# Substitutions in a minibinder against very short patch repair endonuclease

The target is very short patch repair endonuclease from Bacteroidales: MTDKLTPEQRRRCMSSIRSTDTKPEIIVRKFLFSEGFRYRLHTKKLPGSPDIVLAKYKTVIFINGCFWHGHKGCKKAELPQTRTDWWQKKINTNIERDNNNYMQLKALGWHIIIIWECQLKTKVRVSTLTSLSYTLNHLFLINYQTKQ

The starting design is a 74-residue minibinder: MSVEELEKELLEKLEQASSLEEAKKIAEEYKKKFAELGAPLFLEFVQKGNKVFFIMQIGYPAPAVVYEFELVKR

Structure prediction before any mutation:
Amino acid sequence: MTDKLTPEQRRRCMSSIRSTDTKPEIIVRKFLFSEGFRYRLHTKKLPGSPDIVLAKYKTVIFINGCFWHGHKGCKKAELPQTRTDWWQKKINTNIERDNNNYMQLKALGWHIIIIWECQLKTKVRVSTLTSLSYTLNHLFLINYQTKQ
Amino acid sequence: MSVEELEKELLEKLEQASSLEEAKKIAEEYKKKFAELGAPLFLEFVQKGNKVFFIMQIGYPAPAVVYEFELVKR
């Protein structure tokens, strides 16, 4: 028994991922586990408290709500028509905080991946997670080359 | 040219930019190239001092990745 799931275990995991009722963070973590990615449970606190920390890969993943983090061009990020200026200022403050956290993480040498919650809707979820796996493998290769 | 090769070329050119305006022009040129490959490019730039970072997504629904570079002095 290796670190990888059996074919049956992987099939069950992928079936659960296609379900609509699981929290976004859990969906992504289940996928990463099924793909053999490892992460540490006892990591130091990091700027922005990333949702997932893959210390071996020096990579963090943020799973951002589209409204609260101001996903540009996203229908779910449209502001309420009541008190729109107040909401815009609130969301801009969140965006500025996010950007500052990203800059701090980059200064500490971390790779940063952002997944918007709209990308985890049932229709596109599996495609998003497949692309995440590709992205992580690409970033891992870059880390290996630059440290040599 | 593959998407990976085009991405590498874009990143190399962005690292040679001397201003935010130049970086934005480079990104606009590459948006057309990525679109022709079926992998539309989405980019947002943020400048803090001499450093520029950007959030880049190549092809929906791929995750976005944060990159940074320092502007080249003339």
């Amino acid at each position: 028994m290796t670190d990888k799931l059996t074919p049956e275990q992987r099939r069950r995991c992928m079936s659960s991922i296609r379900s609509t009722d699981t929290k976004p963070e859990i969906i992504v973590r289940k996928f990463l586990f099924s793909e053999g990615f490892r992460y540490r449970l006892h990591t130091k606190k990091l700027p922005g408290s990333p949702d997932i920390v893959l210390a071996k890969y020096k990579t963090v993943i943020f799973i951002n709500g589209c409204f609260w983090h101001g996903h540009k061009g996203c229908k779910k990020a449209e502001l309420p028509q009541t008190r729109t200026d107040w909401w815009q200022k609130k969301i801009n403050t969140n965006i500025e905080r996010d950007n500052n956290n990203y800059m701090q993480l980059k200064a500490l040498g971390w790779h940063i991946i952002i997944i918007w919650e709209c990308q985890l809707k049932t229709k596109v979820r599996v495609s998003t997670l497949t692309s995440l796996s590709y992205t992580l493998n690409h970033l891992f290769l870059i880390n290996y080359q630059t440290k040599q | 040219m593959s998407v990976e090769e085009l991405e590498k070329e874009l990143l190399e050119k962005l690292e040679q930019a001397s201003s935010l305006e130049e970086a934005k022009k480079i990104a606009e040129e590459y948006k057309k190239k990525f679109a022709e490959l079926g992998a539309p490019l989405f980019l947002e730039f943020v400048q803090k001092g001499n450093k520029v970072f950007f959030i880049m997504q190549i092809g929906y629904p791929a995750p976005a990745v944060v990159y940074e570079f320092e502007l080249v002095k003339r």

The site combines a target strand, I112 to I115, with neighbouring helices that carry Y102, M103 and K106 in one stretch and S127 to H138 in another. The binder's third strand pairs with the target strand through backbone hydrogen bonds, from binder A64 to target I114 and from binder V66 to target I112. The preceding binder loop, positions 60 to 63, lies against target Q119 and the helix bearing S131.

All structures and binding changes here are computed by a model that evaluates predicted interfaces; none is measured. Each candidate is built from the best design so far, the incumbent, and compared with it.

## I55T

Binder I55, on the second strand, rests against target Y102 and I114. Would swapping in threonine be an upgrade for binding? Yes, a predicted upgrade, and the candidate becomes the incumbent.

T55 only grazes target I114. Binder E44 gains a salt bridge to target K72, and binder Q57 hydrogen-bonds to target Q119, which loses its bond to the binder's P61 backbone. The smaller side chain may let the sheet settle into better polar contacts.

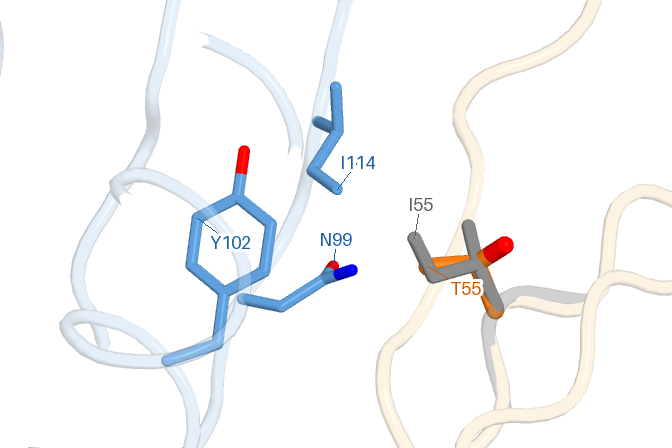
I55T beside target N99, Y102 and I114, with the old side chain gray, the new one orange and target residues blue. These views use one predicted model apiece and draw its polar contacts as dashes; the text follows the consensus of the predictions, so the two can differ.

## Y60K

Binder Y60, in the loop, just brushes target C118 and Q119. Does lysine here raise binding? In the model it does, and Y60K is carried forward.

K60 makes no lasting target contact, while binder E4 gains contact with target Y134. The benefit may come from trading a poorly buried ring for a charged side chain that is comfortable in water.

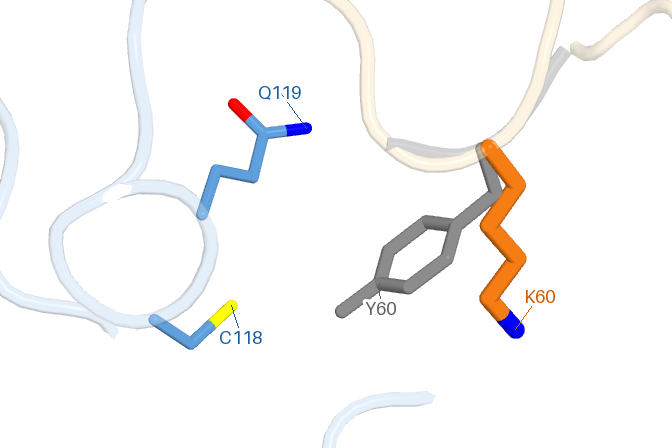
Y60K near target C118 and Q119.

## F53Y and P63Q

Binder F53, on the second strand, lies against target M103 and K106, and binder P63 nestles among target I115, S131 and L132. Are F53Y and P63Q tolerated without loss of affinity? No, predicted affinity falls sharply.

Y53 keeps only target M103. Q63 reaches target I113 and hydrogen-bonds to S131 and T135, but leaves L132. Those bonds may not repay the cost of burying an amide among hydrophobic residues, though neither substitution is isolated.

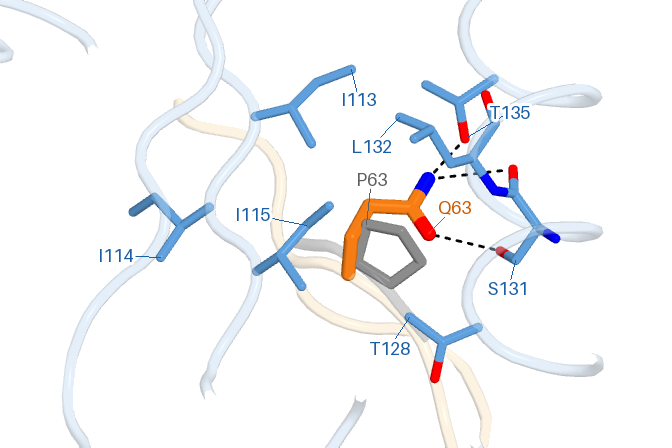
P63Q among target I113, I115, S131, L132 and T135.

## F53Y and V66Y

Binder F53 touches target M103 and K106, while binder V66 sits against target Y102, K106, I112 and I114. Does tyrosine at both positions improve, impair or maintain binding? It likely maintains it, so the incumbent stays.

Y53 trades target K106 for N99. Y66 keeps the backbone bond to target I112 but loses I114. This side of the interface seems able to accommodate the rings without profiting from them.

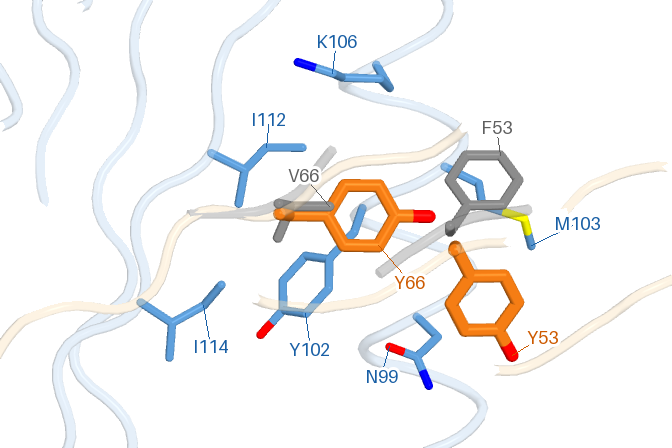
V66Y and F53Y with target N99, Y102, M103, K106, I112 and I114.

## A62L and V65E

Binder A62 bonds through its backbone to target Q119, and binder V65, on the third strand, skims target I112, I113 and T135. What do A62L and V65E mean for target engagement? Probably much weaker engagement.

The model cannot place this candidate reliably, so its contacts are unknown. Extra bulk in the loop or a charge beside hydrophobic residues could be responsible.

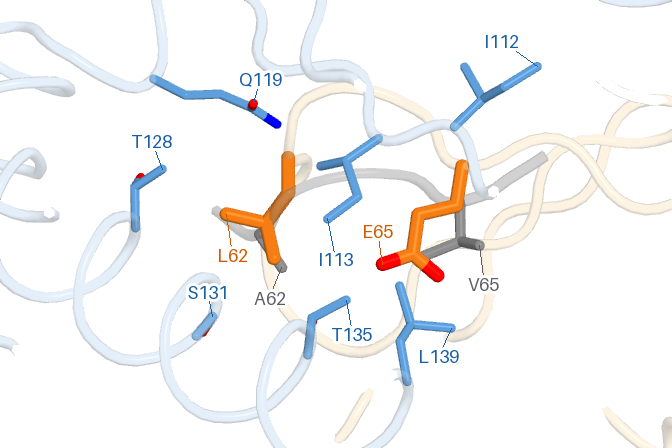
A62L and V65E, laid onto the incumbent's pose, near target I112, I113, Q119, S131 and T135.

## V66M and E68Y

Binder V66 meets target Y102, K106, I112 and I114, and binder E68, further along the strand, leans on K106. Do V66M and E68Y compromise binding? Yes, predicted binding is badly compromised.

M66 loses target I114 but retains the backbone bond to I112, and Y68 still touches target K106. Tyrosine at 66 also loses I114 in a candidate that holds level, so that loss explains little. Removing a negative charge beside the lysine may matter, but the contacts leave the cause open.

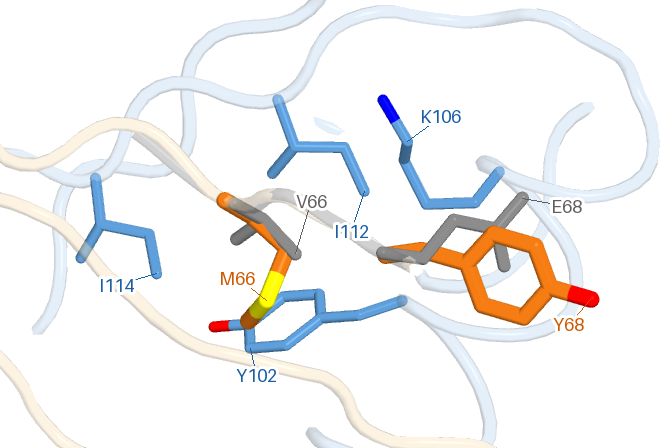
V66M and E68Y against target Y102, K106, I112 and I114.

## P63V and A64W

Binder P63 contacts target I115, S131 and L132, and binder A64 pairs with the backbone of target I114. Suppose someone swaps in P63V and A64W: is that an upgrade? No, a predicted downgrade.

V63 adds target I113, T135 and a backbone hydrogen bond to S131, while W64 lies on target I114 and W116. However, the salt bridge from binder E44 to target K72 disappears, as does binder P61's contact with target Q119. The added bulk may gain local contact by displacing other parts of the binder.

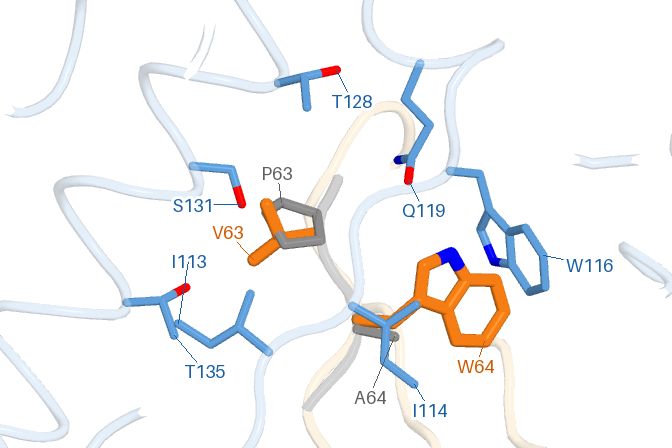
P63V and A64W beside target I113, I114, W116, S131 and T135.

## F53Y and A62G

Binder F53 covers target M103 and K106, and the backbone of binder A62 bonds to target Q119. Do F53Y and A62G raise binding? They don't; they lower it in the model.

Both new residues preserve those contacts, but binder P63 slips off target I115. Glycine's flexibility may loosen the loop, although the tyrosine could also contribute.

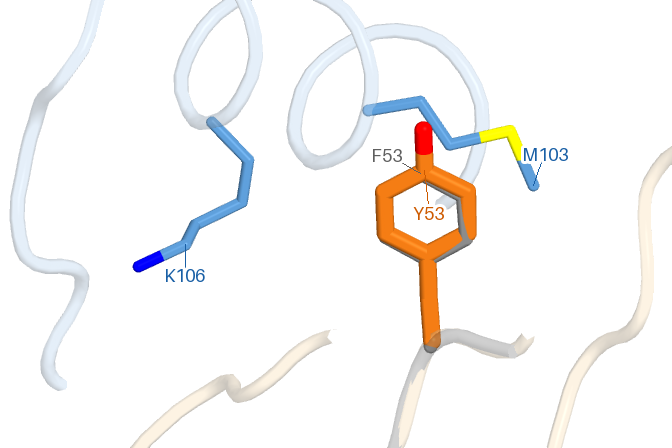
F53Y against target M103 and K106.

## Q57Y and P63N

Binder Q57, on the second strand, lightly touches target Q119, while binder P63 fits against target I115, S131 and L132. Are Q57Y and P63N tolerated? No, a large loss of affinity is predicted.

The binder adopts a different pose, with Y57 grazing target N137 and N63 finding no stable partner. A polar residue at 63 plausibly removes a hydrophobic anchor, though Q57Y may share the blame.

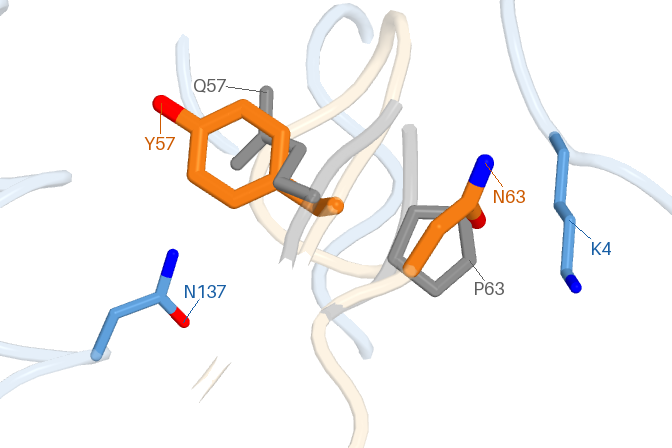
P63N and Q57Y, with the old binder laid onto the new pose, near target K4 and N137.

## P63Y

Here binder P63, tucked against target I115, S131 and L132, changes alone. Does tyrosine improve, impair or maintain binding? It likely impairs it severely.

No dependable binding arrangement emerges. The space between the target's strand and helix is probably too small for an aromatic ring.

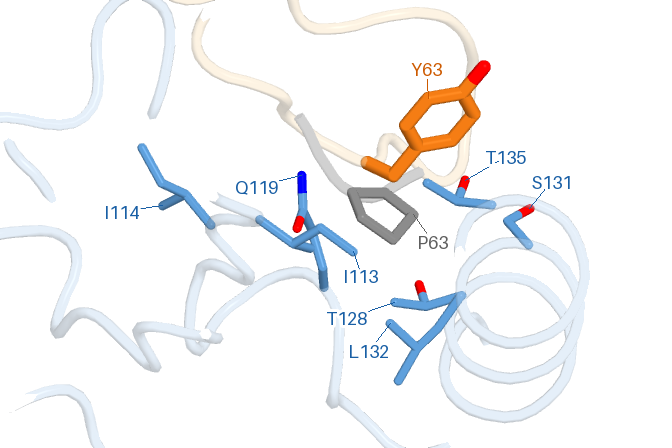
P63Y with target I113, I114, S131, L132 and T135.

## A62L

Binder A62 holds target Q119 through a backbone hydrogen bond. What does leucine alone do to engagement? Engagement is probably far weaker.

L62 keeps the bond and touches target S131, but binder P61 loses target Q119 and V124. The larger side chain appears to push the loop out of place, which could also account for the poor showing of A62L with V65E.

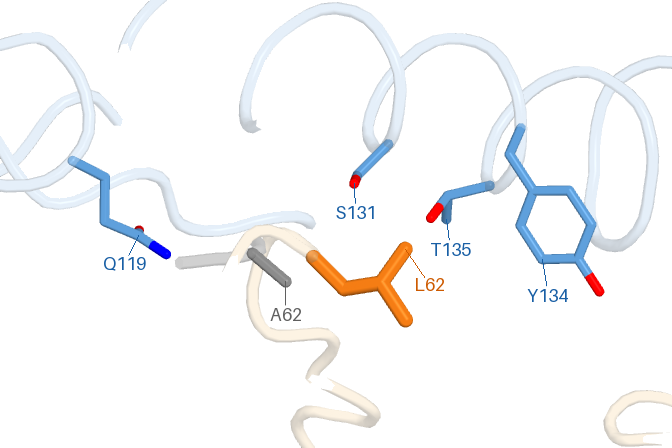
A62L near target Q119, S131, Y134 and T135.

## P61I

Binder P61 rests on target Q119, V124 and S127. Does isoleucine compromise binding? Yes, modelled binding suffers.

I61 retains target V124 and S127 and gains a backbone bond to T128, but leaves Q119. Binder V66 also loses target I114. The branched side chain may seat the loop differently and disturb the adjoining strand.

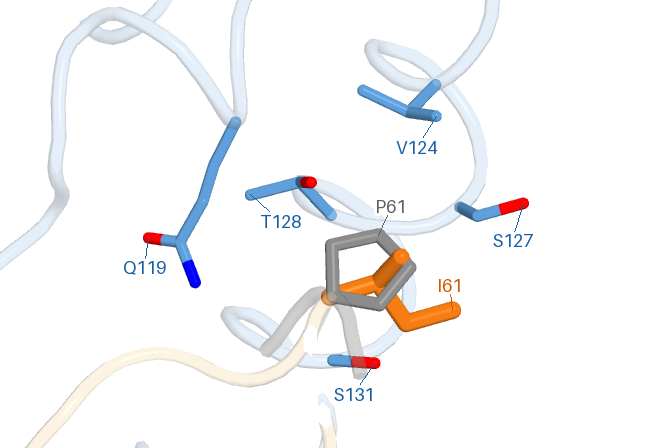
P61I among target Q119, V124, S127, T128 and S131.

## A64V

Binder A64 pairs its backbone with target I114. Would valine be an upgrade? No, it is computed to be a downgrade.

V64 keeps the pairing and adds side-chain contact with I114, but binder P63 loses target I115 and binder V66 loses target K106. Branching so close to the backbone may shift both neighbours.

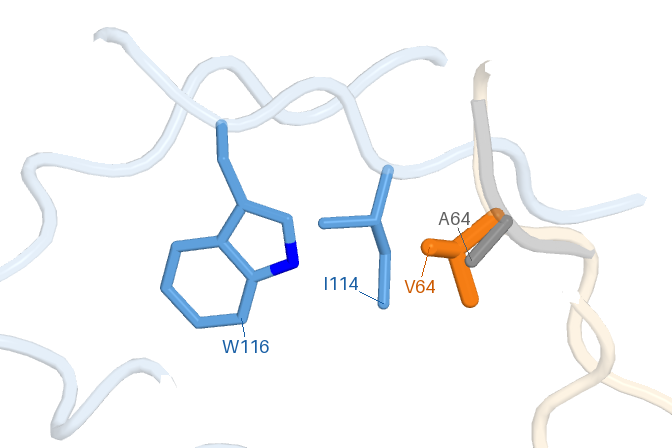
A64V beside target I114 and W116.

## P61H

Binder P61 meets target Q119, V124 and S127. Does histidine raise binding? It doesn't; predicted binding is about flat, and proline stays.

H61 keeps target V124 and forms a backbone bond to S131. The binder's K60 backbone bonds to target Q119, and binder P63 gains target I113. These gains may offset the lost contacts, suggesting that proline is not essential at 61.

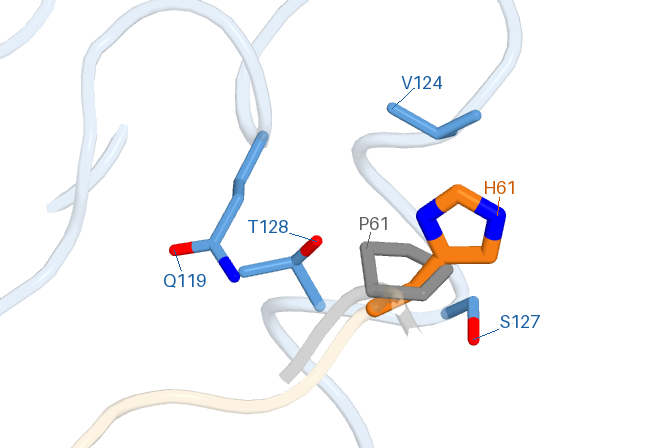
P61H near target Q119, V124, S127 and T128.

## A62L and V66L

Binder A62 bonds to target Q119, and binder V66 lies among target Y102, K106, I112 and I114. Is leucine at both positions tolerated without loss of affinity? No, expected affinity drops steeply.

The model finds no trustworthy pose. Since A62L is very damaging alone, the result says little about V66L.

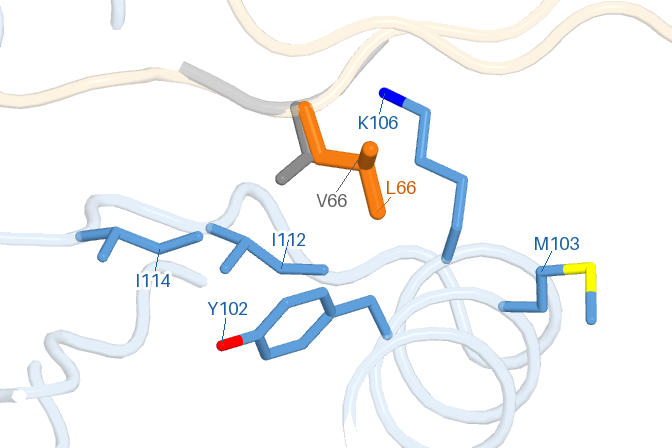
V66L with target Y102, M103, K106, I112 and I114.

## F53Y and P61G

Binder F53 touches target M103 and K106, and binder P61 touches target Q119, V124 and S127. Do F53Y and P61G improve, impair or maintain binding? They likely impair it.

Y53 holds the same partners, whereas G61 offers only a backbone bond to target S127. Lost side-chain contact and a floppier loop are plausible causes, though P61G is not tested alone.

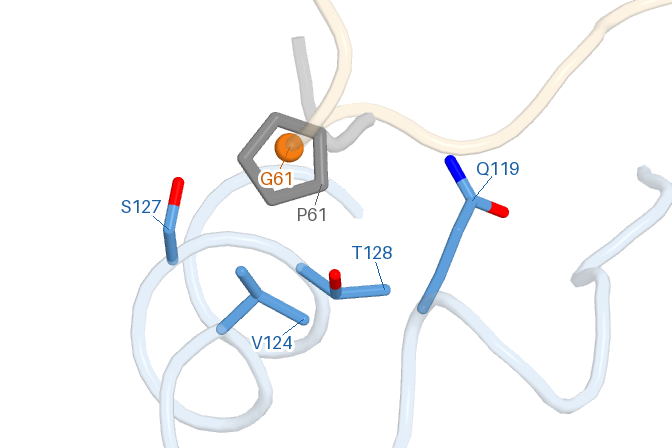
P61G beside target Q119, V124, S127 and T128.

## E7R and P63V

Binder E7, on the first helix, just reaches target H138, and binder P63 sits against target I115, S131 and L132. What follows for engagement from E7R and P63V? Probably stronger engagement, and this candidate becomes the incumbent.

V63 keeps proline's partners and adds target I113 and T135. It also forms a backbone hydrogen bond to target S131, perhaps using the amide hydrogen that proline lacks. R7 only brushes target Y134, and binder V46 gains target M103. The contacts point toward valine, but a contribution from the charge reversal at 7 cannot be excluded.

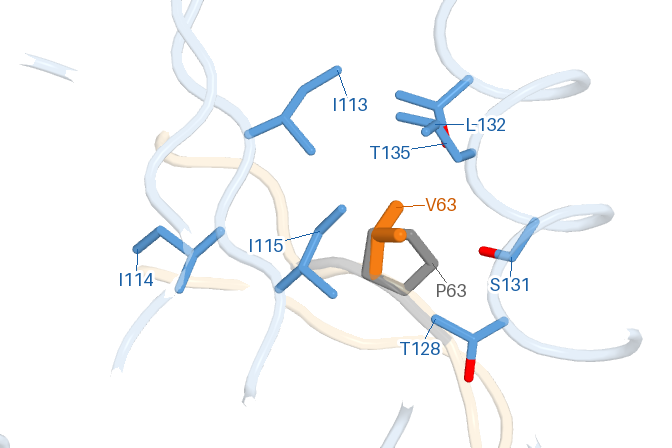
P63V among target I113, I115, S131, L132 and T135.

## A64L

In the new incumbent, binder A64 still pairs with target I114. Does leucine compromise binding? No, predicted binding is intact, but with no clear gain alanine stays.

L64 keeps the pairing and lies against target I114 and W116, while binder Q57 loses its hydrogen bond to target Q119. The gain and loss may roughly cancel.

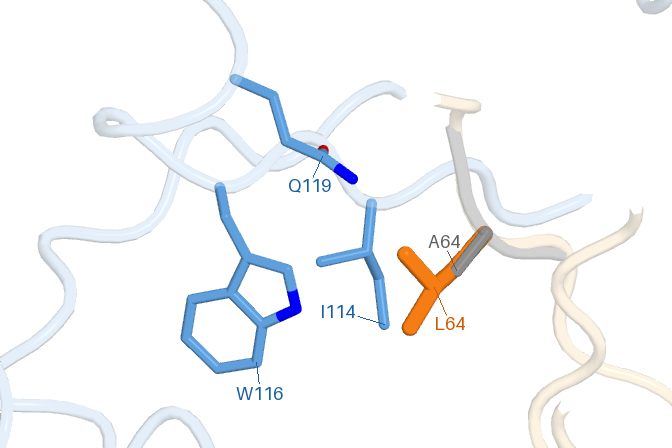
A64L near target I114, W116 and Q119.

## The final design and what the target wants

The best design carries I55T, Y60K, E7R and P63V, and is predicted to bind far better than the start, with a confidently modelled interface: MSVEELRKELLEKLEQASSLEEAKKIAEEYKKKFAELGAPLFLEFVQKGNKVFFTMQIGKPAVAVVYEFELVKR

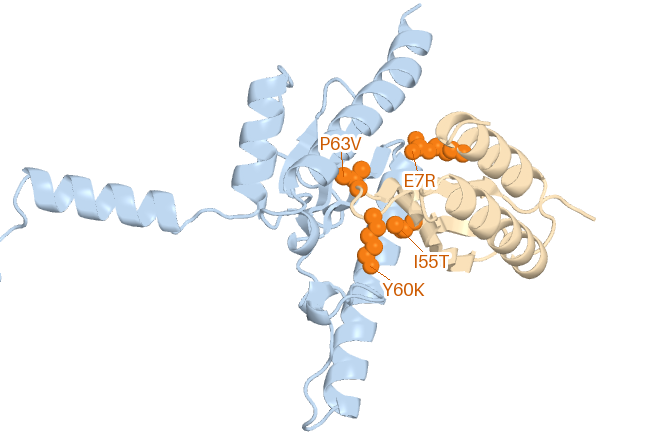
The final complex, with the target pale blue, the binder pale orange and side chains that differ from the start as orange spheres.

The predictions favor a binder whose positions 64 and 66 pair with the backbone of target I114 and I112, next to a compact hydrophobic residue at 63 that fits among target I113, I115 and L132. Proline serves at 63, and valine appears in the best design. Candidates with glutamine, asparagine or tyrosine there all fare far worse.

Alanine is favored at binder 62, where leucine is very costly and glycine is suspect. Alanine also suffices at 64: valine hurts, tryptophan appears in a losing pair, and leucine is neutral in the final background. Binder 61 accepts proline or histidine better than isoleucine, while the lightly engaged positions 55 and 60 do better as threonine and lysine than as isoleucine and tyrosine.

Around this core, the predictions support keeping binder F53, V66 and E68 against the target helix bearing M103 and K106, along with the polar links from binder E44 to target K72 and binder Q57 to target Q119. Avoid adding bulk merely to gain contacts, because several candidates touch more of the target locally, lose contact elsewhere and are predicted to bind less well.